# Side-chain changes in a minibinder for a PqqD family protein

A tryptophan on a loop of the target, a PqqD family protein from Acidobacteriota, offers a binder both a broad ring to lie against and a hydrogen-bond donor. The starting design, an 85-residue minibinder with four helices, meets it with helices 2 and 3. Every structure and outcome here is computed, and none is measured.

Target sequence: MNSFPDEAFLAVVPFQALSSEPGEDGTVVLIRPKILSKRWTWLLRMMKKPNYRVKLDARGTAVWQACDGVRTVAEVAQVVAEAFPGEPDAIHRTALFIRELARGQFINLFHRPDPLS

Starting binder sequence: NALEEAEKILNFFLPDEEDNVEEYRKEIERLKEIAKERIRAEGPEDEEEEIREAERLLSSLAREGPGSKGIFLEAAKERARRRNQ

Predicted complex (target, then binder):
Amino acid sequence: MNSFPDEAFLAVVPFQALSSEPGEDGTVVLIRPKILSKRWTWLLRMMKKPNYRVKLDARGTAVWQACDGVRTVAEVAQVVAEAFPGEPDAIHRTALFIRELARGQFINLFHRPDPLS
Amino acid sequence: NALEEAEKILNFFLPDEEDNVEEYRKEIERLKEIAKERIRAEGPEDEEEEIREAERLLSSLAREGPGSKGIFLEAAKERARRRNQ
């Protein structure tokens, strides 16, 4: 697969699919069960730590909080770029991070219907 | 290439972590034994296939490790291998 961002991906709408908890200094921690298969979820009760606890830093927190099921990837990237001015390539980095979050099943991606032209 | 790109993005948005990988892998091996014991006690018709499936799942957890970045990095490693092979 070729590098992002492309125009198609910038137009999809990311939406949080997992719960989160407050972290340090206003950040968040994402909570993801280590086993998602229904066949094997009973093994979670045998684990000392059944969830991945994904600690986000300030930039990651801003991306996550902006993934509200309304904003497109482009709009999320703009929000993050404004919150952290002077960061190089912020739109590209944010789009790639959102893709990684989707691959890890932390968010769902939706298509906004084409608006009336 | 995919692995290096994923590492850069993850380090930009996620803080550094420290975890005990060896203790985690020992826990996973114990879970494999528990799963085998319960599958064998249940006695399904496809017992060997179910044991292999449980072991594949648990081996994948071991490769991902206890840290939060492992979910992403193992997927990136697999993408890089497919392109190079």

Each variant is made from, and compared with, the working design, meaning the best so far. Mutations are always in the binder and are carried forward only where stated.

## 1. Glu50Leu/Leu57Ile

Glu50Leu/Leu57Ile, in helix 3, leaves predicted affinity about the same. Position 50 exchanges a salt bridge with target Arg39 for packing against Arg39 and Trp40, while position 57 keeps target Trp40 but loses Ile35. The new packing may offset the losses.

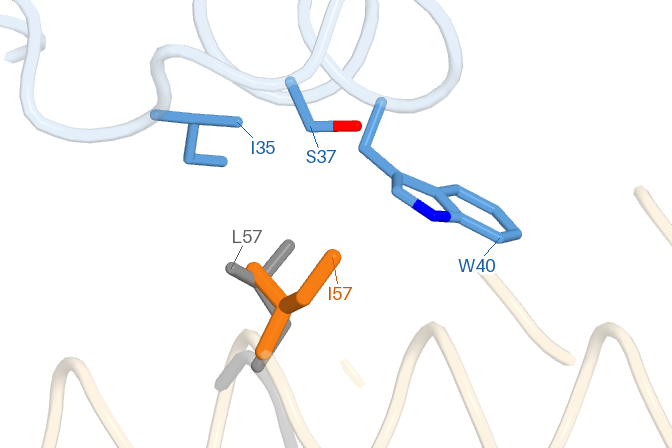
Leu57Ile, with the old side chain gray, the new one orange, and target Ile35, Ser37 and Trp40 blue. Here and below, any dashes link polar atoms that lie close in one sampled model; only those that persist from model to model count as bonds in the text.

## 2. Tyr24Ile/Ile28Leu

Tyr24Ile/Ile28Leu, in helix 2, is predicted to bind worse. Tyr24 only grazes target Lys34, Met47 and Tyr52, and neither Ile28 nor the replacements make lasting contact. Binder Leu58 loses target Leu43, suggesting an indirect effect on helix packing.

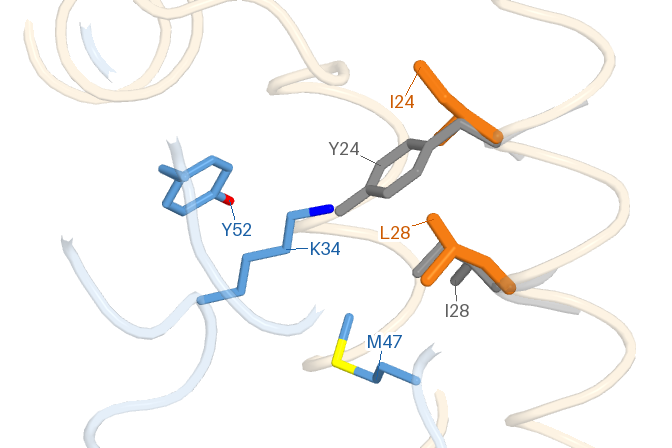
Tyr24Ile/Ile28Leu with target Lys34, Met47 and Tyr52.

## 3. Glu27Ile/Ala35Trp

With Glu27Ile/Ala35Trp in helix 2, predicted affinity is far lower, and no reliable complex emerges. Isoleucine cannot reproduce Glu27's hydrogen bond to the backbone of target Lys48, and tryptophan may be too bulky where Ala35 brushes target Trp42 and Leu43.

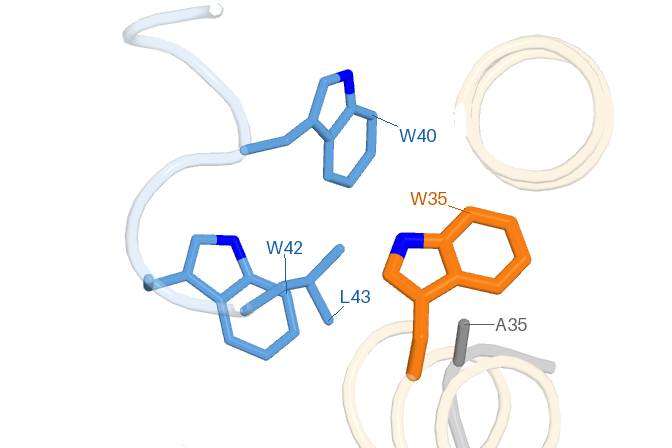
Ala35Trp with target Trp40, Trp42 and Leu43.

## 4. Phe12Ala/Arg79Ile

Phe12Ala/Arg79Ile is predicted to bind about equally well. In helix 1, Ala12 keeps the backbone hydrogen bond to target Arg59 but lacks the ring's packing against Arg59, Glu87 and Arg93. In helix 4, Ile79 removes both a salt bridge with target Glu100 and a likely repulsion from Arg103, which may partly cancel.

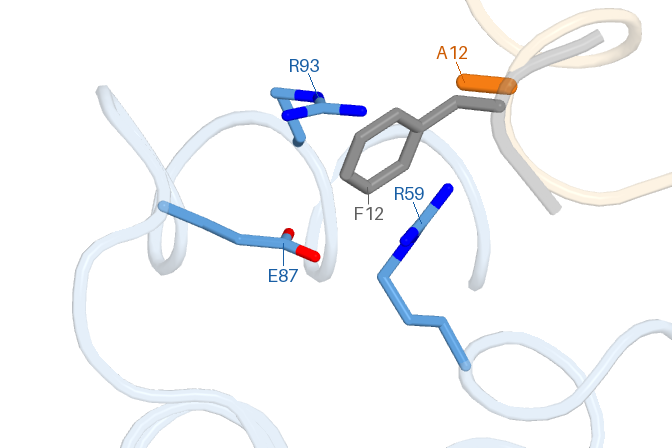
Phe12Ala with target Arg59, Glu87 and Arg93.

## 5. Glu27Ile/Leu31Glu

Glu27Ile/Leu31Glu is predicted to bind far more weakly, and its placement is uncertain. Besides removing Glu27's hydrogen bond, it puts a charge where Leu31 of helix 2 rests on target Met46 and Met47, probably a poor match for those nonpolar side chains.

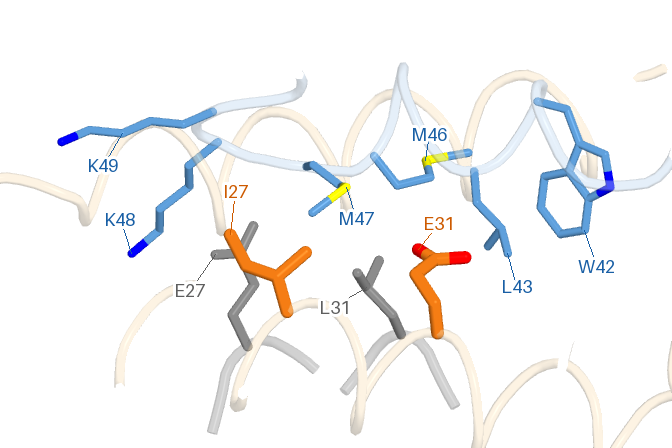
Glu27Ile/Leu31Glu laid onto the working design's pose, with target Met46, Met47 and Lys48.

## 6. Glu27Lys/Arg38Pro

Predicted affinity is far lower for Glu27Lys/Arg38Pro, which yields no dependable binding geometry. Lys27 may repel target Lys48. Proline replaces an arginine that lies against target Trp42 and, lacking a backbone NH, may distort helix 2.

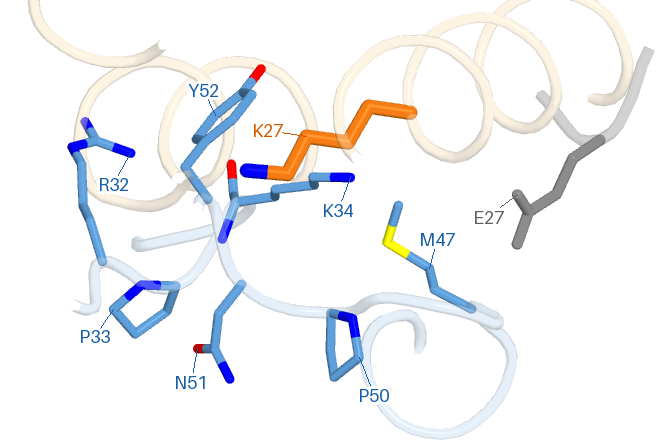
Glu27Lys laid onto the working design's pose, with target Lys34, Met47 and Tyr52.

## 7. Leu31Tyr/Ile71Leu

Leu31Tyr/Ile71Leu is predicted to bind more tightly and becomes the working design. Tyr31 retains target Met46 and Met47 and takes over Glu27's hydrogen bond to the Lys48 backbone, so one side chain serves both nonpolar and polar partners. In helix 4, Leu71 keeps target Arg32 and Tyr52 and adds Phe106. Helix 2 also gains packing against target Trp42 and Met46. Either mutation could supply the benefit.

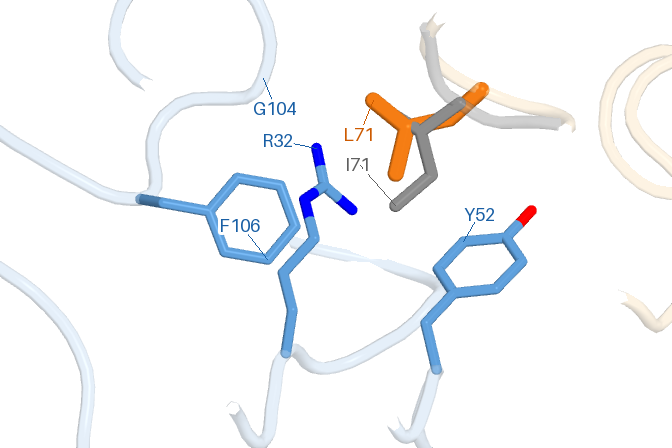
Ile71Leu with target Arg32, Tyr52 and Phe106.

## 8. Tyr31Gly/Glu64Tyr

Tyr31Gly/Glu64Tyr is predicted to bind far worse. Glycine gives up the target's Met46, Met47 and Lys48 backbone. In helix 3, Tyr64 hardly reaches target Tyr52, to which Glu64 offers packing and a hydrogen bond. Both losses plausibly contribute.

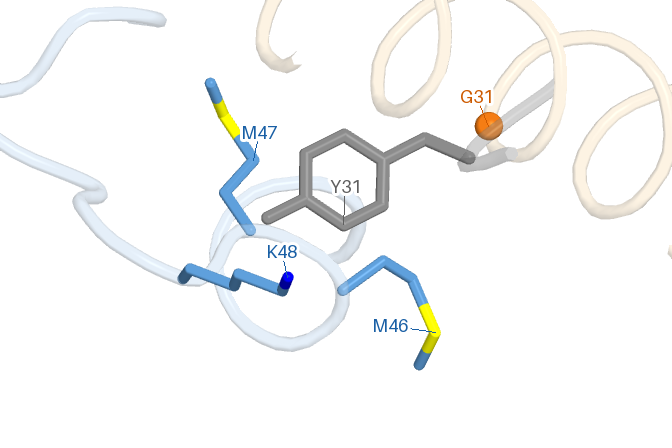
Tyr31Gly with target Met46, Met47 and Lys48.

## 9. Phe12Leu/Leu58Phe

With Phe12Leu/Leu58Phe, predicted affinity is far lower. Leu12 keeps only target Arg93, while Phe58 in helix 3 touches target Trp40 as well as Leu43. Binder Ala35 and Ile39 lose target Trp42. Since variant 4 tolerates alanine at position 12, crowding by Phe58 is a reasonable suspect.

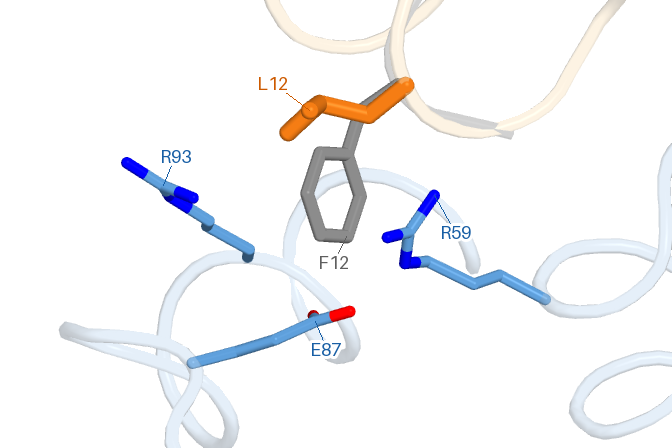
Phe12Leu with target Arg59, Glu87 and Arg93.

## 10. Glu50Lys/Leu58Gln

Glu50Lys/Leu58Gln is predicted to bind much more weakly and cannot be placed reliably. Lysine may turn the attraction to target Arg39 into repulsion, and glutamine brings a polar amide to the nonpolar contact with target Leu43.

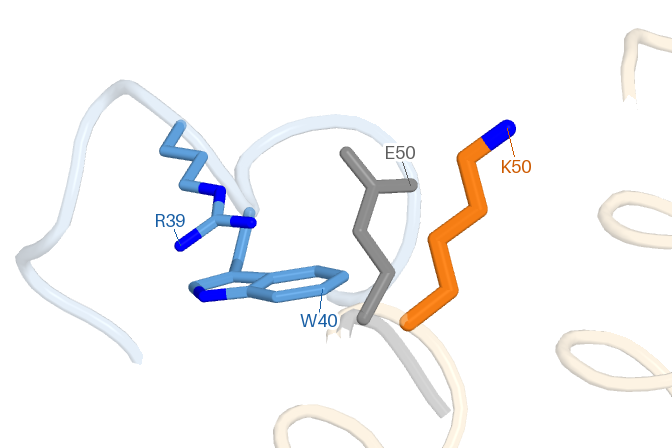
Glu50Lys laid onto the working design's pose, with target Arg39 and Trp40.

## 11. Glu5Gln/Leu14Ile

Glu5Gln/Leu14Ile makes little difference to predicted affinity. Position 5 in helix 1 loses target Leu96. Loop position 14 trades target Val54 and Phe97 for Asp57 and a backbone hydrogen bond with Lys55, while binder Lys8 gains a salt bridge with target Asp89. Gains and losses appear to balance.

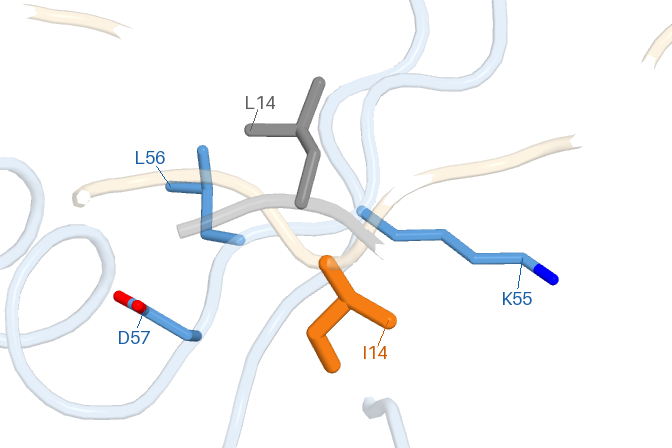
Leu14Ile with target Lys55, Leu56 and Asp57, the old binder laid onto the new pose.

## 12. Leu14Val/Leu57Val

Predicted affinity is essentially unchanged by Leu14Val/Leu57Val. Like isoleucine, Val14 leaves target Val54 and Phe97 and pairs with the Lys55 backbone, and Val57 preserves target Ile35 and Trp40. Both positions seem to accept several aliphatic shapes.

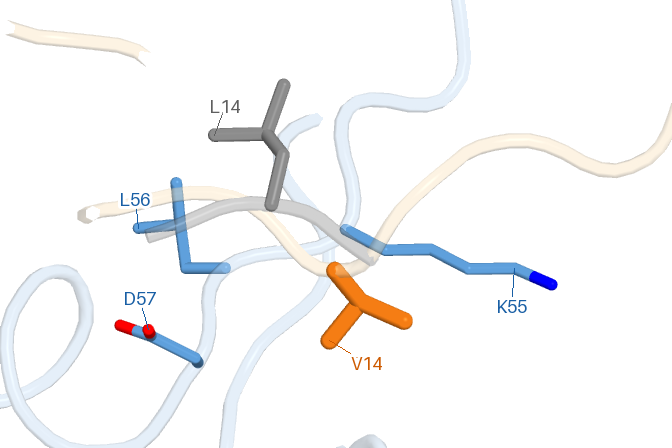
Leu14Val with target Lys55, Leu56 and Asp57, the old binder laid onto the new pose.

## 13. Leu10Phe/Pro15Ser

Leu10Phe/Pro15Ser is predicted to bind about as well as the working design. In helix 1, Phe10 reaches target Glu100, whereas Leu10 only skims Phe97. Loop residue Ser15 gains a backbone hydrogen bond with target Lys55 but sheds proline's contacts with Leu56 and Asp57, apparently an even exchange.

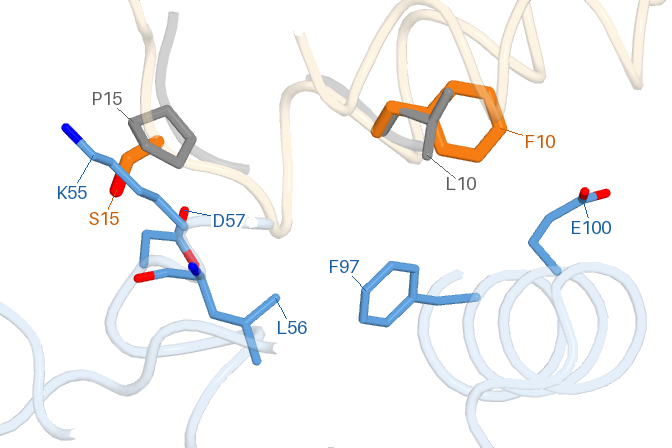
Leu10Phe/Pro15Ser with target Lys55, Leu56, Asp57, Phe97 and Glu100.

## 14. Phe13Ile/Asp19Glu

With Phe13Ile/Asp19Glu, predicted affinity is higher, and both loop mutations join the working design. Ile13 lies against target Val54 and Phe97. Binder Phe12 takes over Phe13's pocket, lined by target Gly60, Val63, Arg93 and Phe97, and its backbone hydrogen bond with Asp57. Glu19, longer than the unengaged aspartate, forms a salt bridge with target Lys49. The repacking, the charge pair or both may account for the gain.

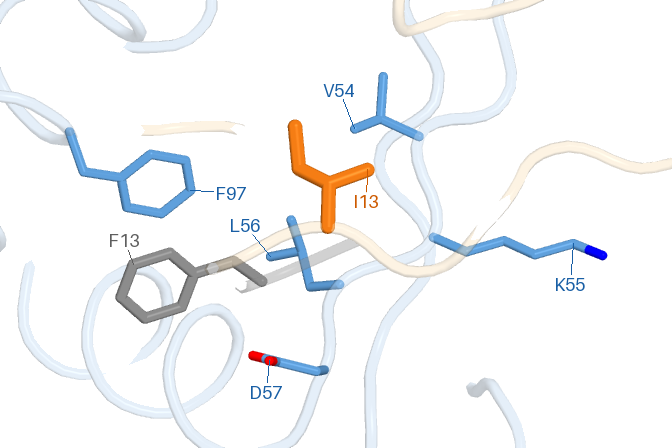
Phe13Ile with target Val54, Asp57 and Phe97, the old binder laid onto the new pose.

## 15. Leu58Met/Phe72Ile

Leu58Met/Phe72Ile is predicted to bind more weakly. Met58 still meets target Leu43, but Ile72 in helix 4 loses target Phe106 and nearly loses Glu100. The missing ring is the more visible explanation, although methionine may contribute.

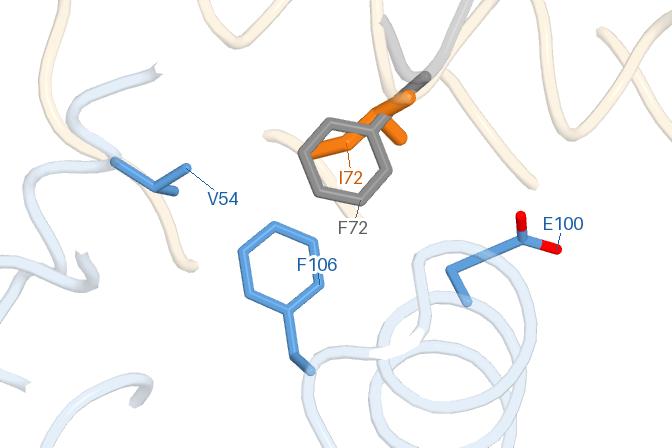
Phe72Ile with target Val54, Glu100 and Phe106.

## 16. Arg38Phe/Glu53Asp

Arg38Phe/Glu53Asp leaves predicted affinity roughly level. Phe38 maintains packing against target Trp42. The shorter Asp53 in helix 3 still touches target Trp40 but loses the hydrogen bond to it and the salt bridge with Arg39. Those bonds may add little, or Phe38 may compensate.

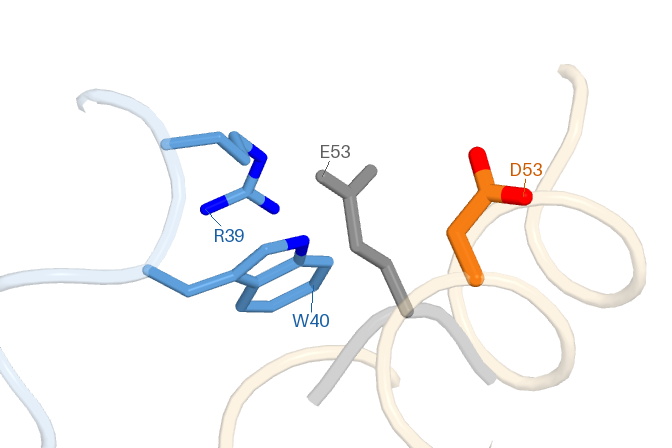
Glu53Asp with target Arg39 and Trp40.

## 17. Phe12Leu/Gly65Ile

Phe12Leu/Gly65Ile is predicted to bind far worse. Leu12 keeps the backbone bond with target Asp57 but loses Gly60, Val63 and Arg93, probably underfilling the pocket. Ile65 makes no lasting contact and may strain a loop suited to glycine; neighboring binder Glu64 loses its packing against target Tyr52.

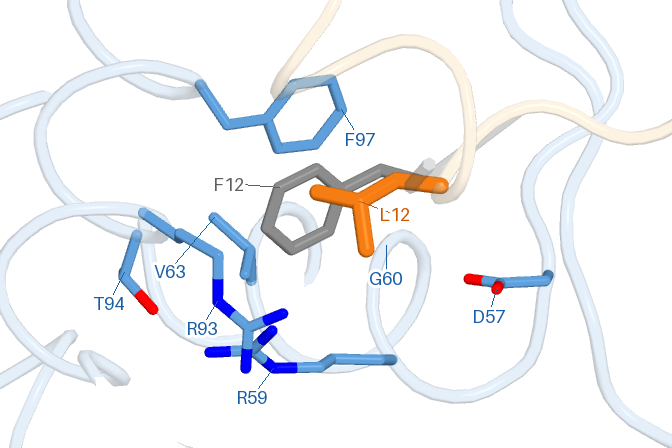
Phe12Leu with target Asp57, Gly60, Val63, Arg93 and Phe97.

## 18. Ile13Gln/Arg38Met

For Ile13Gln/Arg38Met, predicted affinity is much lower. Polar Gln13 abandons target Val54 and Phe97 and only grazes Lys55, whereas Met38 retains target Trp42. Lost hydrophobic packing at position 13 is the likelier cause.

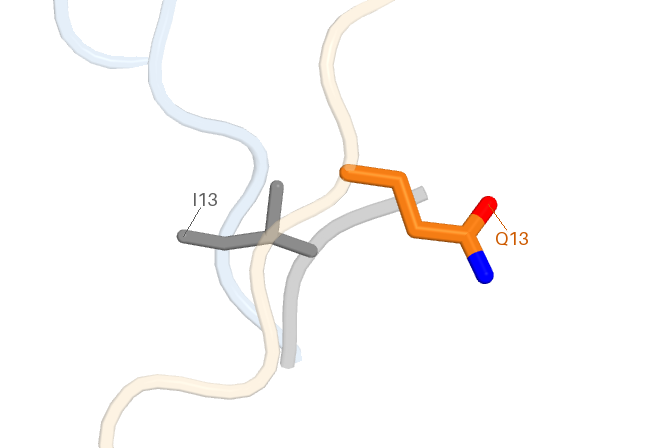
Ile13Gln, with the old binder laid onto the new pose.

## What the target wants from a binder

The best design is variant 14, which carries Phe13Ile/Asp19Glu/Leu31Tyr/Ile71Leu. It is predicted to bind far better than the starting design, with a confidently modelled interface.

Final binder sequence: NALEEAEKILNFILPDEEENVEEYRKEIERYKEIAKERIRAEGPEDEEEEIREAERLLSSLAREGPGSKGLFLEAAKERARRRNQ

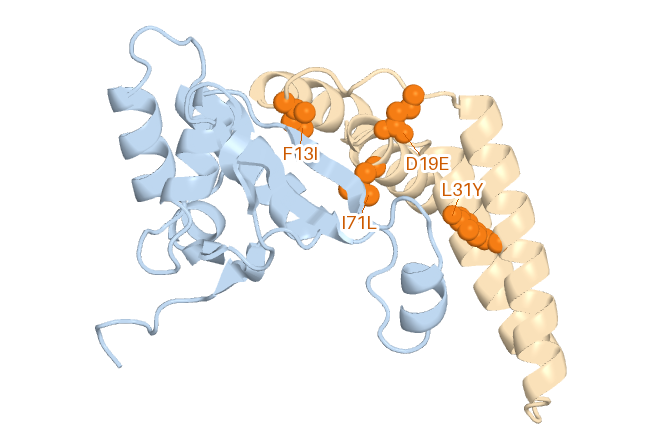
The final complex, with the target pale blue, the binder pale orange and the side chains that differ from the start as orange spheres.

The predictions favor hydrophobic anchors matched to their sites. Binder position 12 suits phenylalanine in the pocket by target Val63 and Phe97, with an aliphatic residue at 13 against target Val54. Tyrosine at 31 covers target Met46 and Met47 while bonding to the Lys48 backbone. Leucine at 58 meets target Leu43, and leucine at 71 and phenylalanine at 72 share target Phe106. Glutamates at 19 and 64 supply polar partners for target Lys49 and Tyr52. Positions 14 and 57 appear to accept leucine, isoleucine or valine.

The predictions disfavor polar residues at 13 and 58, a charge or glycine at 31, large rings at 35 and 58, and loss of the ring at 72. They also argue against lysine near the target's basic residues, proline in helix 2, and replacing binder Tyr24, Glu27 or Gly65. Because every variant pairs two mutations, each of these preferences remains an inference.